Biochemist: The target is reactive intermediate/imine deaminase: MITPVTTDKAPKAIGPYSQAARAENFLFISGQISIDPSTNELQLFSGNATEQAKLVLKNLGAILASEKLTPNHVVKTTIFLKSMNDFAAINDVYANFFGTHKPARATVEVARLPKDVAVEIEAIACYT

The starting nanobody, numbered sequentially along its chain, is: EVQLVESGGGLVQAGGSLRLSCAASGSISNTFLMGWYRQAPGKQRVVVASIFSSGGTLYSNSVKGRFTISRDNAKNTVYLQMNSLKPEDTAVYYCWLDTYSTPDYWGQGTQVTVSS

Predicted structure:
């Protein structure tokens, strides 16, 4: 059974997707970008990739929390970057968000991201 | 409603140390970040140090290696150990809390003054 997941603490879905979907013991979290969930407005922070990544991880964390999960439940992430030059700054925020927990990860540079953001992160979590 | 109560500010000589504490009232079930901002006279409030619920930390470049942020989850308290203090560290230090459920919470601020 596949169950869509929604919370008002993360950006609203504005297209043909769910904020996350639960299937069996896994939660598949849609890619998060730097949208303020309270206003549903994009926050570019003048192009500051570190500030964008903090909001991205906050949005991902809010979806986890709505399902009574923590960052320790994340098993896989994919980081999409506009520029690999931002990798060190984003990786620093990412590593500290997860602490000692280390999900499986892919990181790639892409030609373009939605709304020209610097970073997007998607995740898969496991209920245990 | 969360209240943040700061303590530990004061006057200290350059090269000295202070430890700031910030206790959150009531139970906080979800937090994204807790930490400290500071505001020097005539300047904007800027981030000093932040700590995730995971224990992971972020520091501004101006304080790395001198300041250490830590968290006691049982007491809902965050600490800022400030070593090797410099006159440019003089500011009002604000405790700050970002939760997933509400906008940011701020303490009233505590003055730190570093004499040369």
């Amino acid at each position: 059974m596949i169950t869509p997941v929604t919370t008002d603490k993360a950006p609203k879905a504005i297209g043909p997707y769910s904020q996350a979907a639960r299937a069996e013991n896994f939660l598949f979290i849609s890619g998060q970008i730097s949208i303020d969930p309270s206003t549903n407005e994009l926050q570019l922070f003048s192009g500051n990739a570190t500030e964008q990544a903090k909001l991205v991880l906050k949005n991902l964390g809010a979806i986890l929390a709505s399902e009574k999960l923590t960052p320790n439940h994340v098993v896989k992430t994919t980081i999409f970057l506009k520029s690999m030059n931002d990798f060190a700054a984003i990786n620093d925020v990412y590593a500290n968000f997860f602490g000692t927990h280390k999900p499986a990860r892919a990181t790639v540079e892409v030609a373009r991201l939605p709304k020209d953001v610097a970073v997007e992160i998607e995740a898969i979590a496991c209920y245990t | 409603e969360v209240q943040l109560v700061e303590s530990g500010g004061g006057l200290v000589q350059a090269g000295g140390s202070l430890r700031l504490s910030c206790a959150a009232s009531g139970s906080i079930s979800n937090t994204f970040l807790m930490g400290w901002y500071r505001q020097a006279p005539g300047k904007q409030r800027v981030v000093v140090a932040s700590i995730f619920s995971s224990g992971g930390t972020l520091y501004s470049n101006s304080v790395k290696g001198r300041f250490t942020i830590s968290r006691d989850n049982a007491k809902n308290t965050v600490y800022l150990q400030m070593n090797s203090l410099k006159p440019e560290d003089t500011a009002v230090y604000y405790c700050w809390l970002d939760t997933y459920s509400t906008p940011d919470y701020w303490g009233q601020g505590t003055q730190v003054t570093v004499s040369s």

Structural biologist: Every structure and every effect on binding described here is a computed estimate, not a measurement.

Biochemist: Does binding rise after mutating the binder's asparagine 30 to leucine, serine 54 to aspartate and leucine 58 to isoleucine?

Structural biologist: No, predicted binding falls sharply against the starting design, our reference. Originally, Ser54 hydrogen-bonds to the target backbone at Asn96 and Phe97, Leu58 rests against target Lys54 and Asn96, and Asn30 grazes target Ala65. The candidate has no reliable pose, and no single mutation can be blamed.

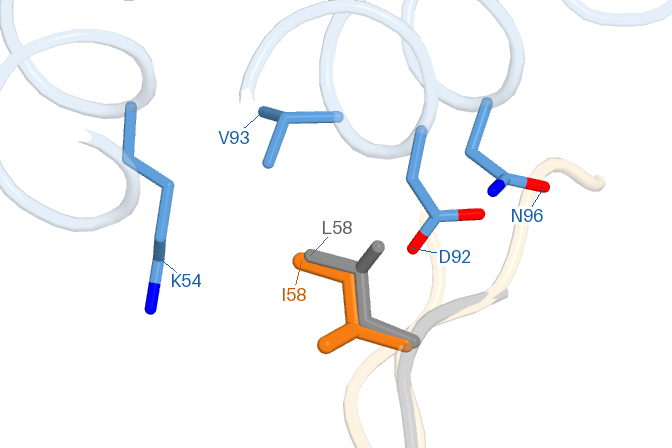
Leucine 58 to isoleucine near target Lys54 and Asn96, with the old side chain gray, the new one orange and target residues blue. In every panel, a dashed line is a polar contact in that particular model; a bond that most other predictions lack is treated as absent in the text.

Biochemist: What does serine 101 to threonine do to target engagement?

Structural biologist: It probably weakens it. Ser101, in CDR3, only brushes target Lys9. The threonine version cannot be placed with confidence, and so slight a contact doesn't explain the loss.

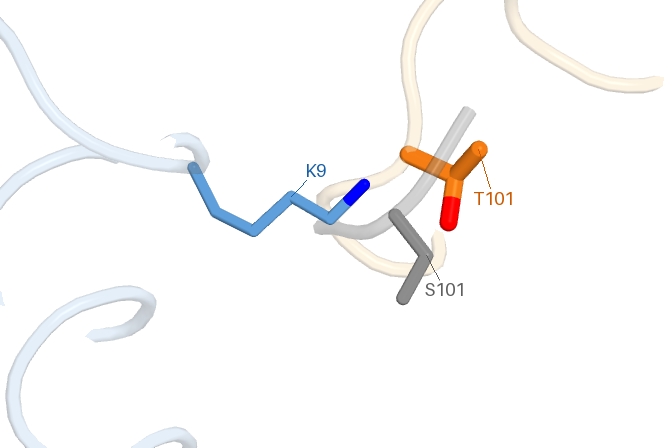
Serine 101 to threonine beside target Lys9.

Biochemist: Do isoleucine 28 to threonine and tyrosine 100 to phenylalanine strengthen or weaken binding?

Structural biologist: They are predicted to weaken it greatly. Ile28 has no stable target contact, whereas Tyr100 lies along a target helix at Lys58, Gly61, Ala62 and Ala65. Losing its hydroxyl may matter, but the second mutation and an uncertain pose leave that open.

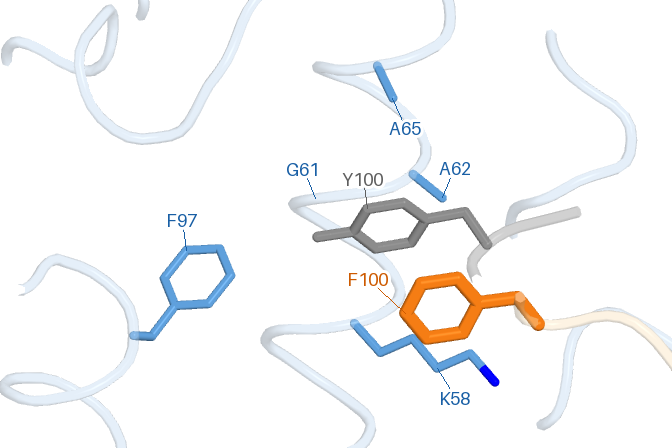
Tyrosine 100 to phenylalanine near target Lys58, Gly61, Ala62 and Ala65.

Biochemist: Compared with the reference, does leucine 58 to lysine improve binding?

Structural biologist: No, modelled binding declines steeply, and no clear pose emerges. This CDR2 leucine sits against target Lys54 and Asn96, so lysine plausibly trades nonpolar packing for repulsion between positive charges.

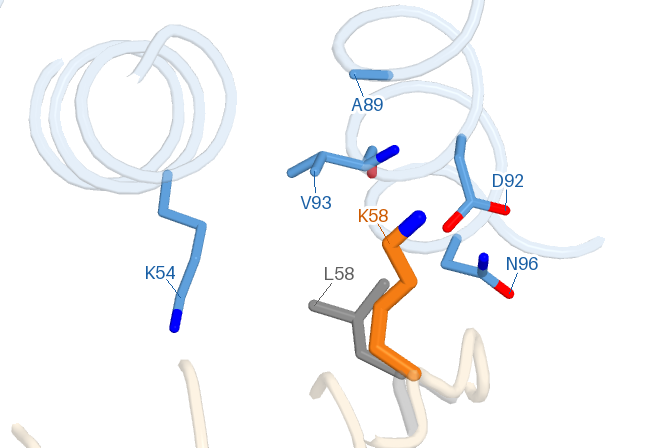
Leucine 58 to lysine near target Lys54, Asp92 and Asn96.

Biochemist: How would binding shift with phenylalanine 32 to tyrosine?

Structural biologist: It would likely weaken a great deal. Phe32, in CDR1, nestles among target Lys54, Leu57, Lys58 and Phe97. The new pose is uncertain, but a hydroxyl may be costly to bury among nonpolar groups, which include the lysines' hydrocarbon stems.

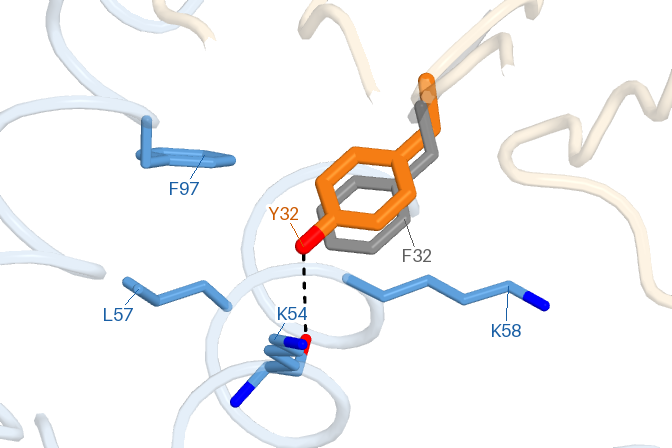
Phenylalanine 32 to tyrosine among target Lys54, Leu57, Lys58 and Phe97.

Biochemist: Does binding rise after tyrosine 100 to isoleucine?

Structural biologist: No, it is expected to fall sharply, with no dependable pose. A shorter, branched side chain probably cannot cover the target helix from Lys58 to Ala65 as the flat ring does.

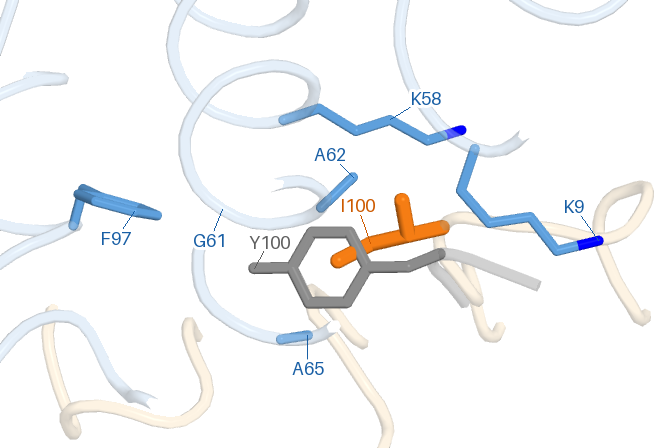
Tyrosine 100 to isoleucine near target Lys58, Gly61, Ala62 and Ala65.

Biochemist: Predict the consequence of serine 54 to methionine.

Structural biologist: Probably stronger engagement. This CDR2 position gives up its hydrogen bonds to the target backbone and instead lies against target Pro71, Asn72, Phe97 and Phe98. Methionine's flexible, nonpolar chain seems to repay the loss by reaching that largely hydrophobic patch. This candidate becomes the reference.

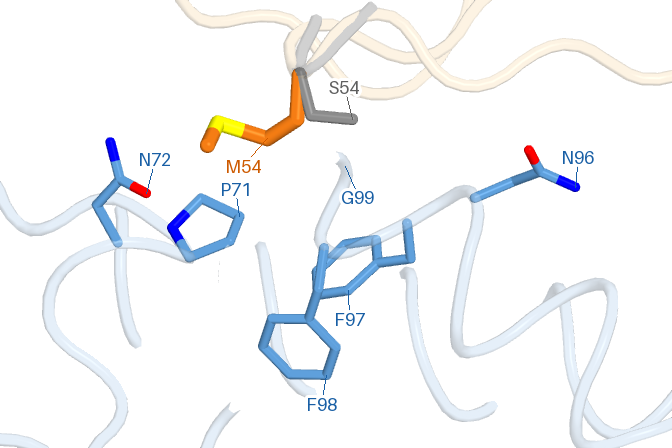
Serine 54 to methionine near target Pro71, Asn72, Phe97 and Phe98.

Biochemist: Do glycine 56 to serine and tyrosine 100 to phenylalanine strengthen or weaken binding?

Structural biologist: They are predicted to weaken it severely, leaving the pose unresolved. In the reference, Gly56 skims target Asn96 and Tyr100 covers the helix. Suspicion again falls on the missing hydroxyl, though replacing glycine could also strain CDR2.

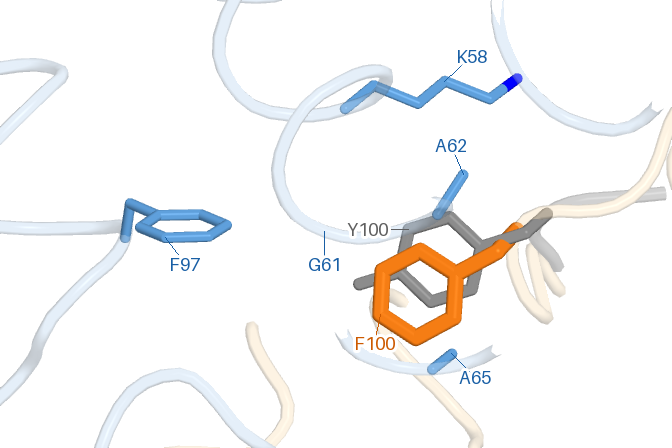
Tyrosine 100 to phenylalanine beside target Lys58, Ala62, Ala65 and Phe97.

Biochemist: Is binding improved over the reference by changing phenylalanine 32, leucine 33 and methionine 54 all to glutamate?

Structural biologist: No, computed binding declines drastically, with no trustworthy pose. In the reference, Phe32 and Met54 both meet target Phe97 and its nonpolar neighbours, while Leu33 only grazes target Lys54. Burying carboxylates there is probably costly despite the nearby lysines.

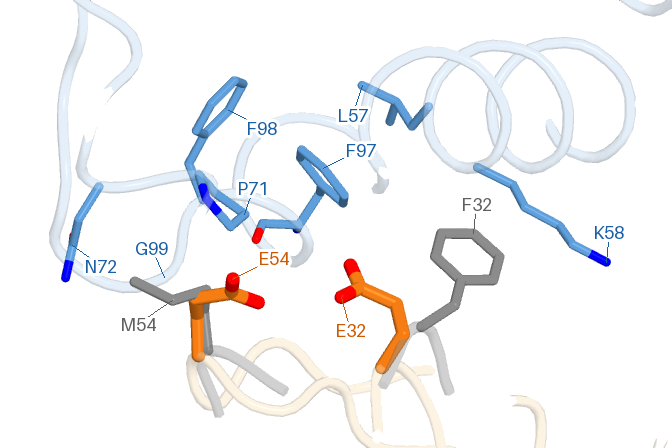
Methionine 54 and phenylalanine 32 to glutamate near target Leu57, Pro71 and Phe97.

Biochemist: How would binding shift with threonine 31 to isoleucine and aspartate 98 to serine?

Structural biologist: It would probably strengthen. Asp98's packing and salt bridge with target Lys58 give way to a hydrogen bond from serine, and the binder's Ser101 gains a backbone hydrogen bond to target Lys9. Position 31 has no lasting contact either way. Serine may be cheaper to strip of water, but neither mutation is isolated. Both join Met54 in the reference.

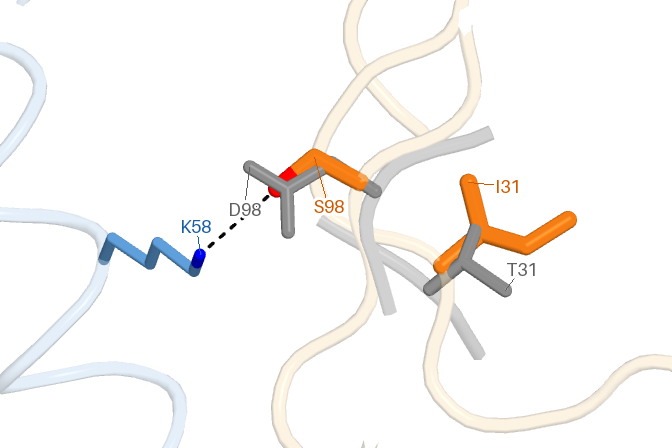
Aspartate 98 to serine and threonine 31 to isoleucine, with target Lys58.

Biochemist: Does binding rise after tyrosine 100 to glutamate?

Structural biologist: No, the prediction is a steep fall without a settled pose. Target Gly61, Ala62 and Ala65 offer a surface that presumably suits a ring and does little to stabilize a charge.

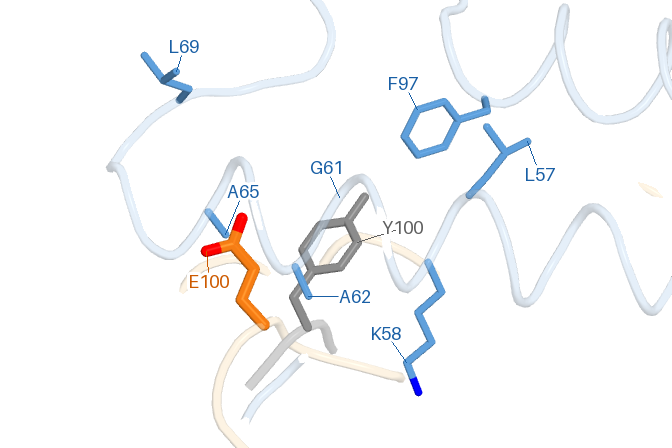
Tyrosine 100 to glutamate near target Lys58, Gly61, Ala62 and Ala65.

Biochemist: Predict the effect of methionine 54 to serine, serine 98 to aspartate and serine 101 to threonine.

Structural biologist: Probably weaker engagement. Position 54 exchanges packing against target Pro71, Phe97 and Phe98 for its original hydrogen bonds. Asp98 recovers the salt bridge to target Lys58, and Thr101 keeps the backbone bond to target Lys9. The restored polar contacts apparently don't cover the cost.

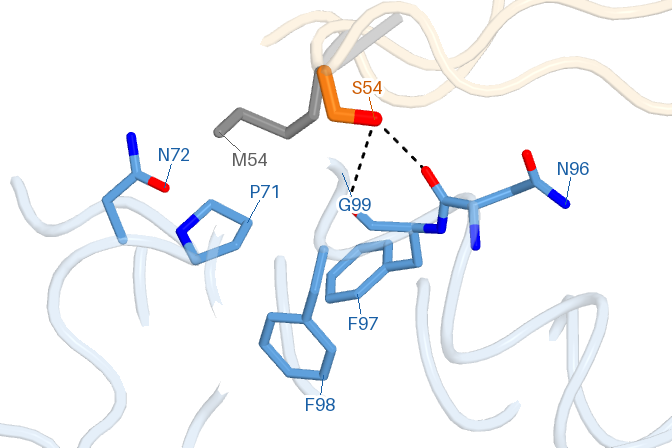
Methionine 54 to serine near target Pro71, Asn96, Phe97 and Phe98.

Biochemist: Do methionine 54 to asparagine and threonine 57 to histidine strengthen or weaken binding?

Structural biologist: They are predicted to weaken it greatly. Asparagine may forfeit Met54's nonpolar packing, and bulky histidine could disturb Thr57's backbone hydrogen bond to target Asn96. Without a reliable pose, both ideas are tentative.

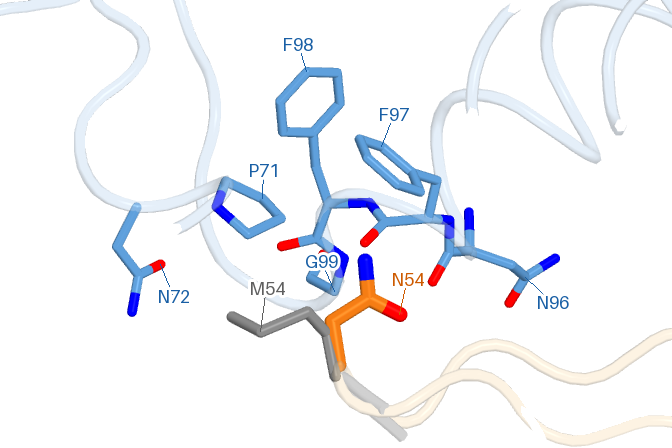
Methionine 54 to asparagine near target Pro71, Asn96, Phe97 and Phe98.

Biochemist: Against the reference, do serine 53 to glycine, methionine 54 to serine and serine 101 to threonine improve binding?

Structural biologist: Yes, predicted binding improves, and all three enter the reference. Ser54 again replaces methionine's packing with hydrogen bonds to the target backbone at Asn96 and Phe97, and Thr101 retains the bond to target Lys9. The earlier losing candidate with these two mutations differs only in having Ser53 and Asp98. Position 53 makes no steady contact before or after, so glycine may help by letting CDR2 settle.

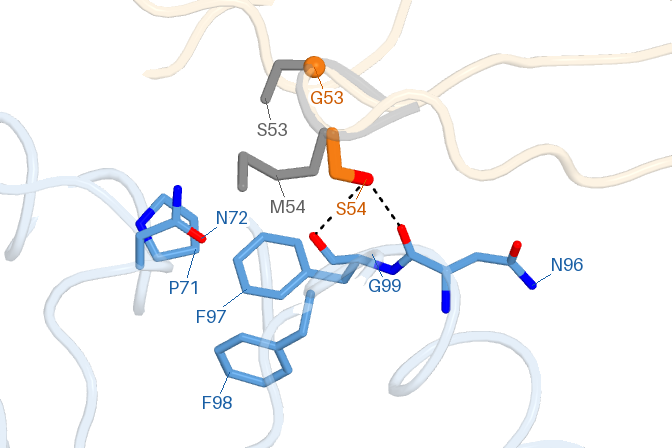
Methionine 54 to serine and serine 53 to glycine near target Asn96 and Phe97.

Biochemist: How would binding shift with leucine 58 to isoleucine and threonine 99 to aspartate?

Structural biologist: It would likely weaken sharply, with no convincing pose. Branching nearer the backbone may spoil Leu58's fit against target Lys54 and Asn96. Thr99 only brushes target Lys58, but a new charge in CDR3 could also contribute.

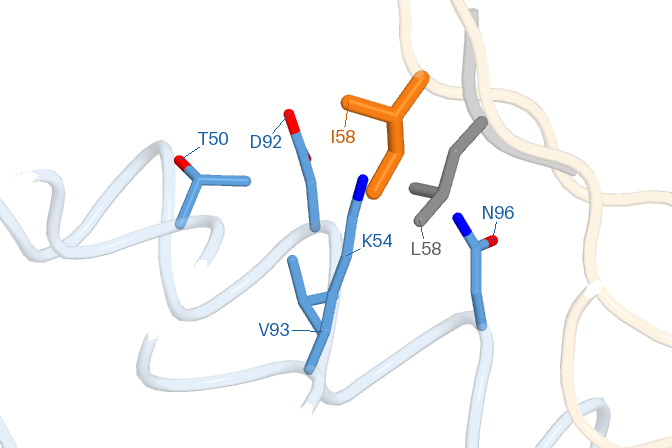
Leucine 58 to isoleucine near target Lys54, Val93 and Asn96.

Biochemist: Does binding rise after asparagine 30 to valine, serine 98 to alanine and tyrosine 100 to threonine?

Structural biologist: No, modelled binding falls heavily, and the placement is uncertain. Alanine cannot make Ser98's hydrogen bond to target Lys58, and threonine is probably too small to cover the helix. Asn30 scarcely reaches target Ala65, though its share cannot be separated.

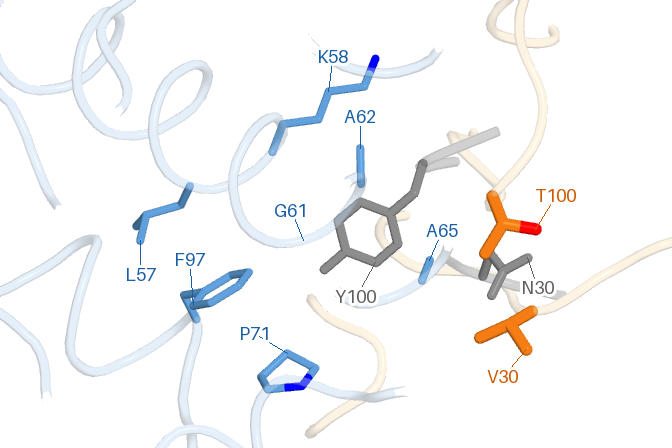
Tyrosine 100 to threonine and asparagine 30 to valine near target Lys58, Gly61 and Ala65.

Biochemist: What do phenylalanine 32 to tyrosine and leucine 58 to glutamine do to engagement?

Structural biologist: They probably make it much weaker. Tyr32 hydrogen-bonds to the backbone of target Lys54 but loses contact with target Leu57. Gln58 bonds to target Asp92 in place of leucine's packing. Tyr100 gains contact with target Phe97, while Ser54 loses its bond to that residue. The new hydrogen bonds seem a poor substitute for nonpolar fit.

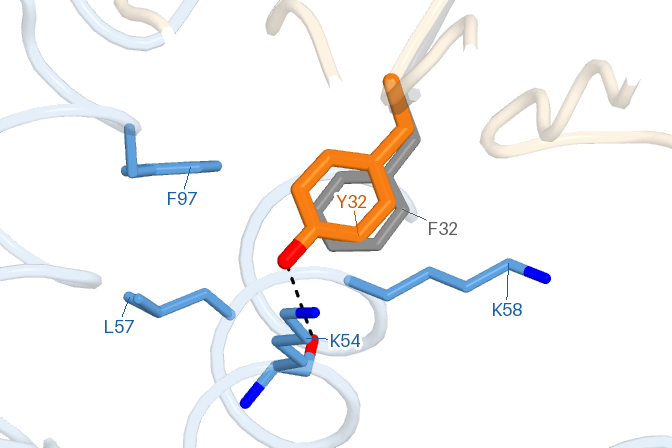
Phenylalanine 32 to tyrosine beside target Lys54, Leu57, Lys58 and Phe97.

Biochemist: Which design comes out best?

Structural biologist: The one carrying threonine 31 to isoleucine, serine 53 to glycine, aspartate 98 to serine and serine 101 to threonine. Its interface is confidently modelled, and it is predicted to bind far better than the start: EVQLVESGGGLVQAGGSLRLSCAASGSISNIFLMGWYRQAPGKQRVVVASIFGSGGTLYSNSVKGRFTISRDNAKNTVYLQMNSLKPEDTAVYYCWLSTYTTPDYWGQGTQVTVSS

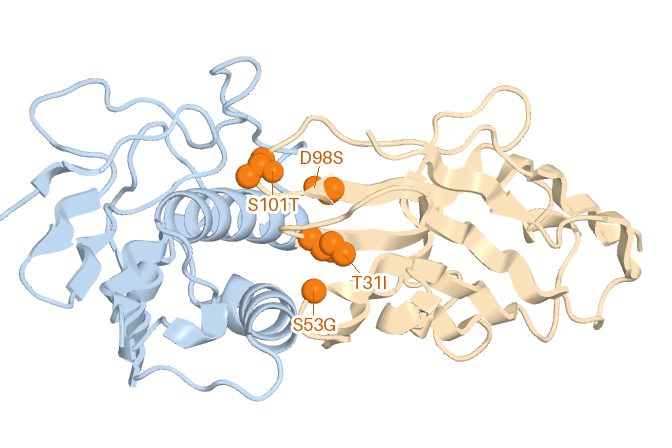
The final complex, with the target pale blue, the binder pale orange and side chains that differ from the start as orange spheres.

Biochemist: What does this target want from a binder?

Structural biologist: The predictions favor nonpolar packing from the binder's Phe32, Phe52 and Leu58 across target Lys54, Leu57, Asn96 and Phe97, with Tyr100 covering the helix from Lys58 to Ala65. Polar contacts complete the interface: Ser98 hydrogen-bonds to target Lys58, Asp104 forms a salt bridge with it, and Thr57 and Thr101 make backbone bonds to target Asn96 and Lys9, respectively.

Binder position 54 can use methionine for packing or serine for hydrogen bonds, and the favored combination has Ser54 alongside Ile31, Gly53, Ser98 and Thr101. Context matters, since Thr101 alone is disfavored. The predictions argue against adding charge or polarity at positions 32 and 58, and every candidate that replaces Phe32, Leu58 or Tyr100, even conservatively, fares far worse.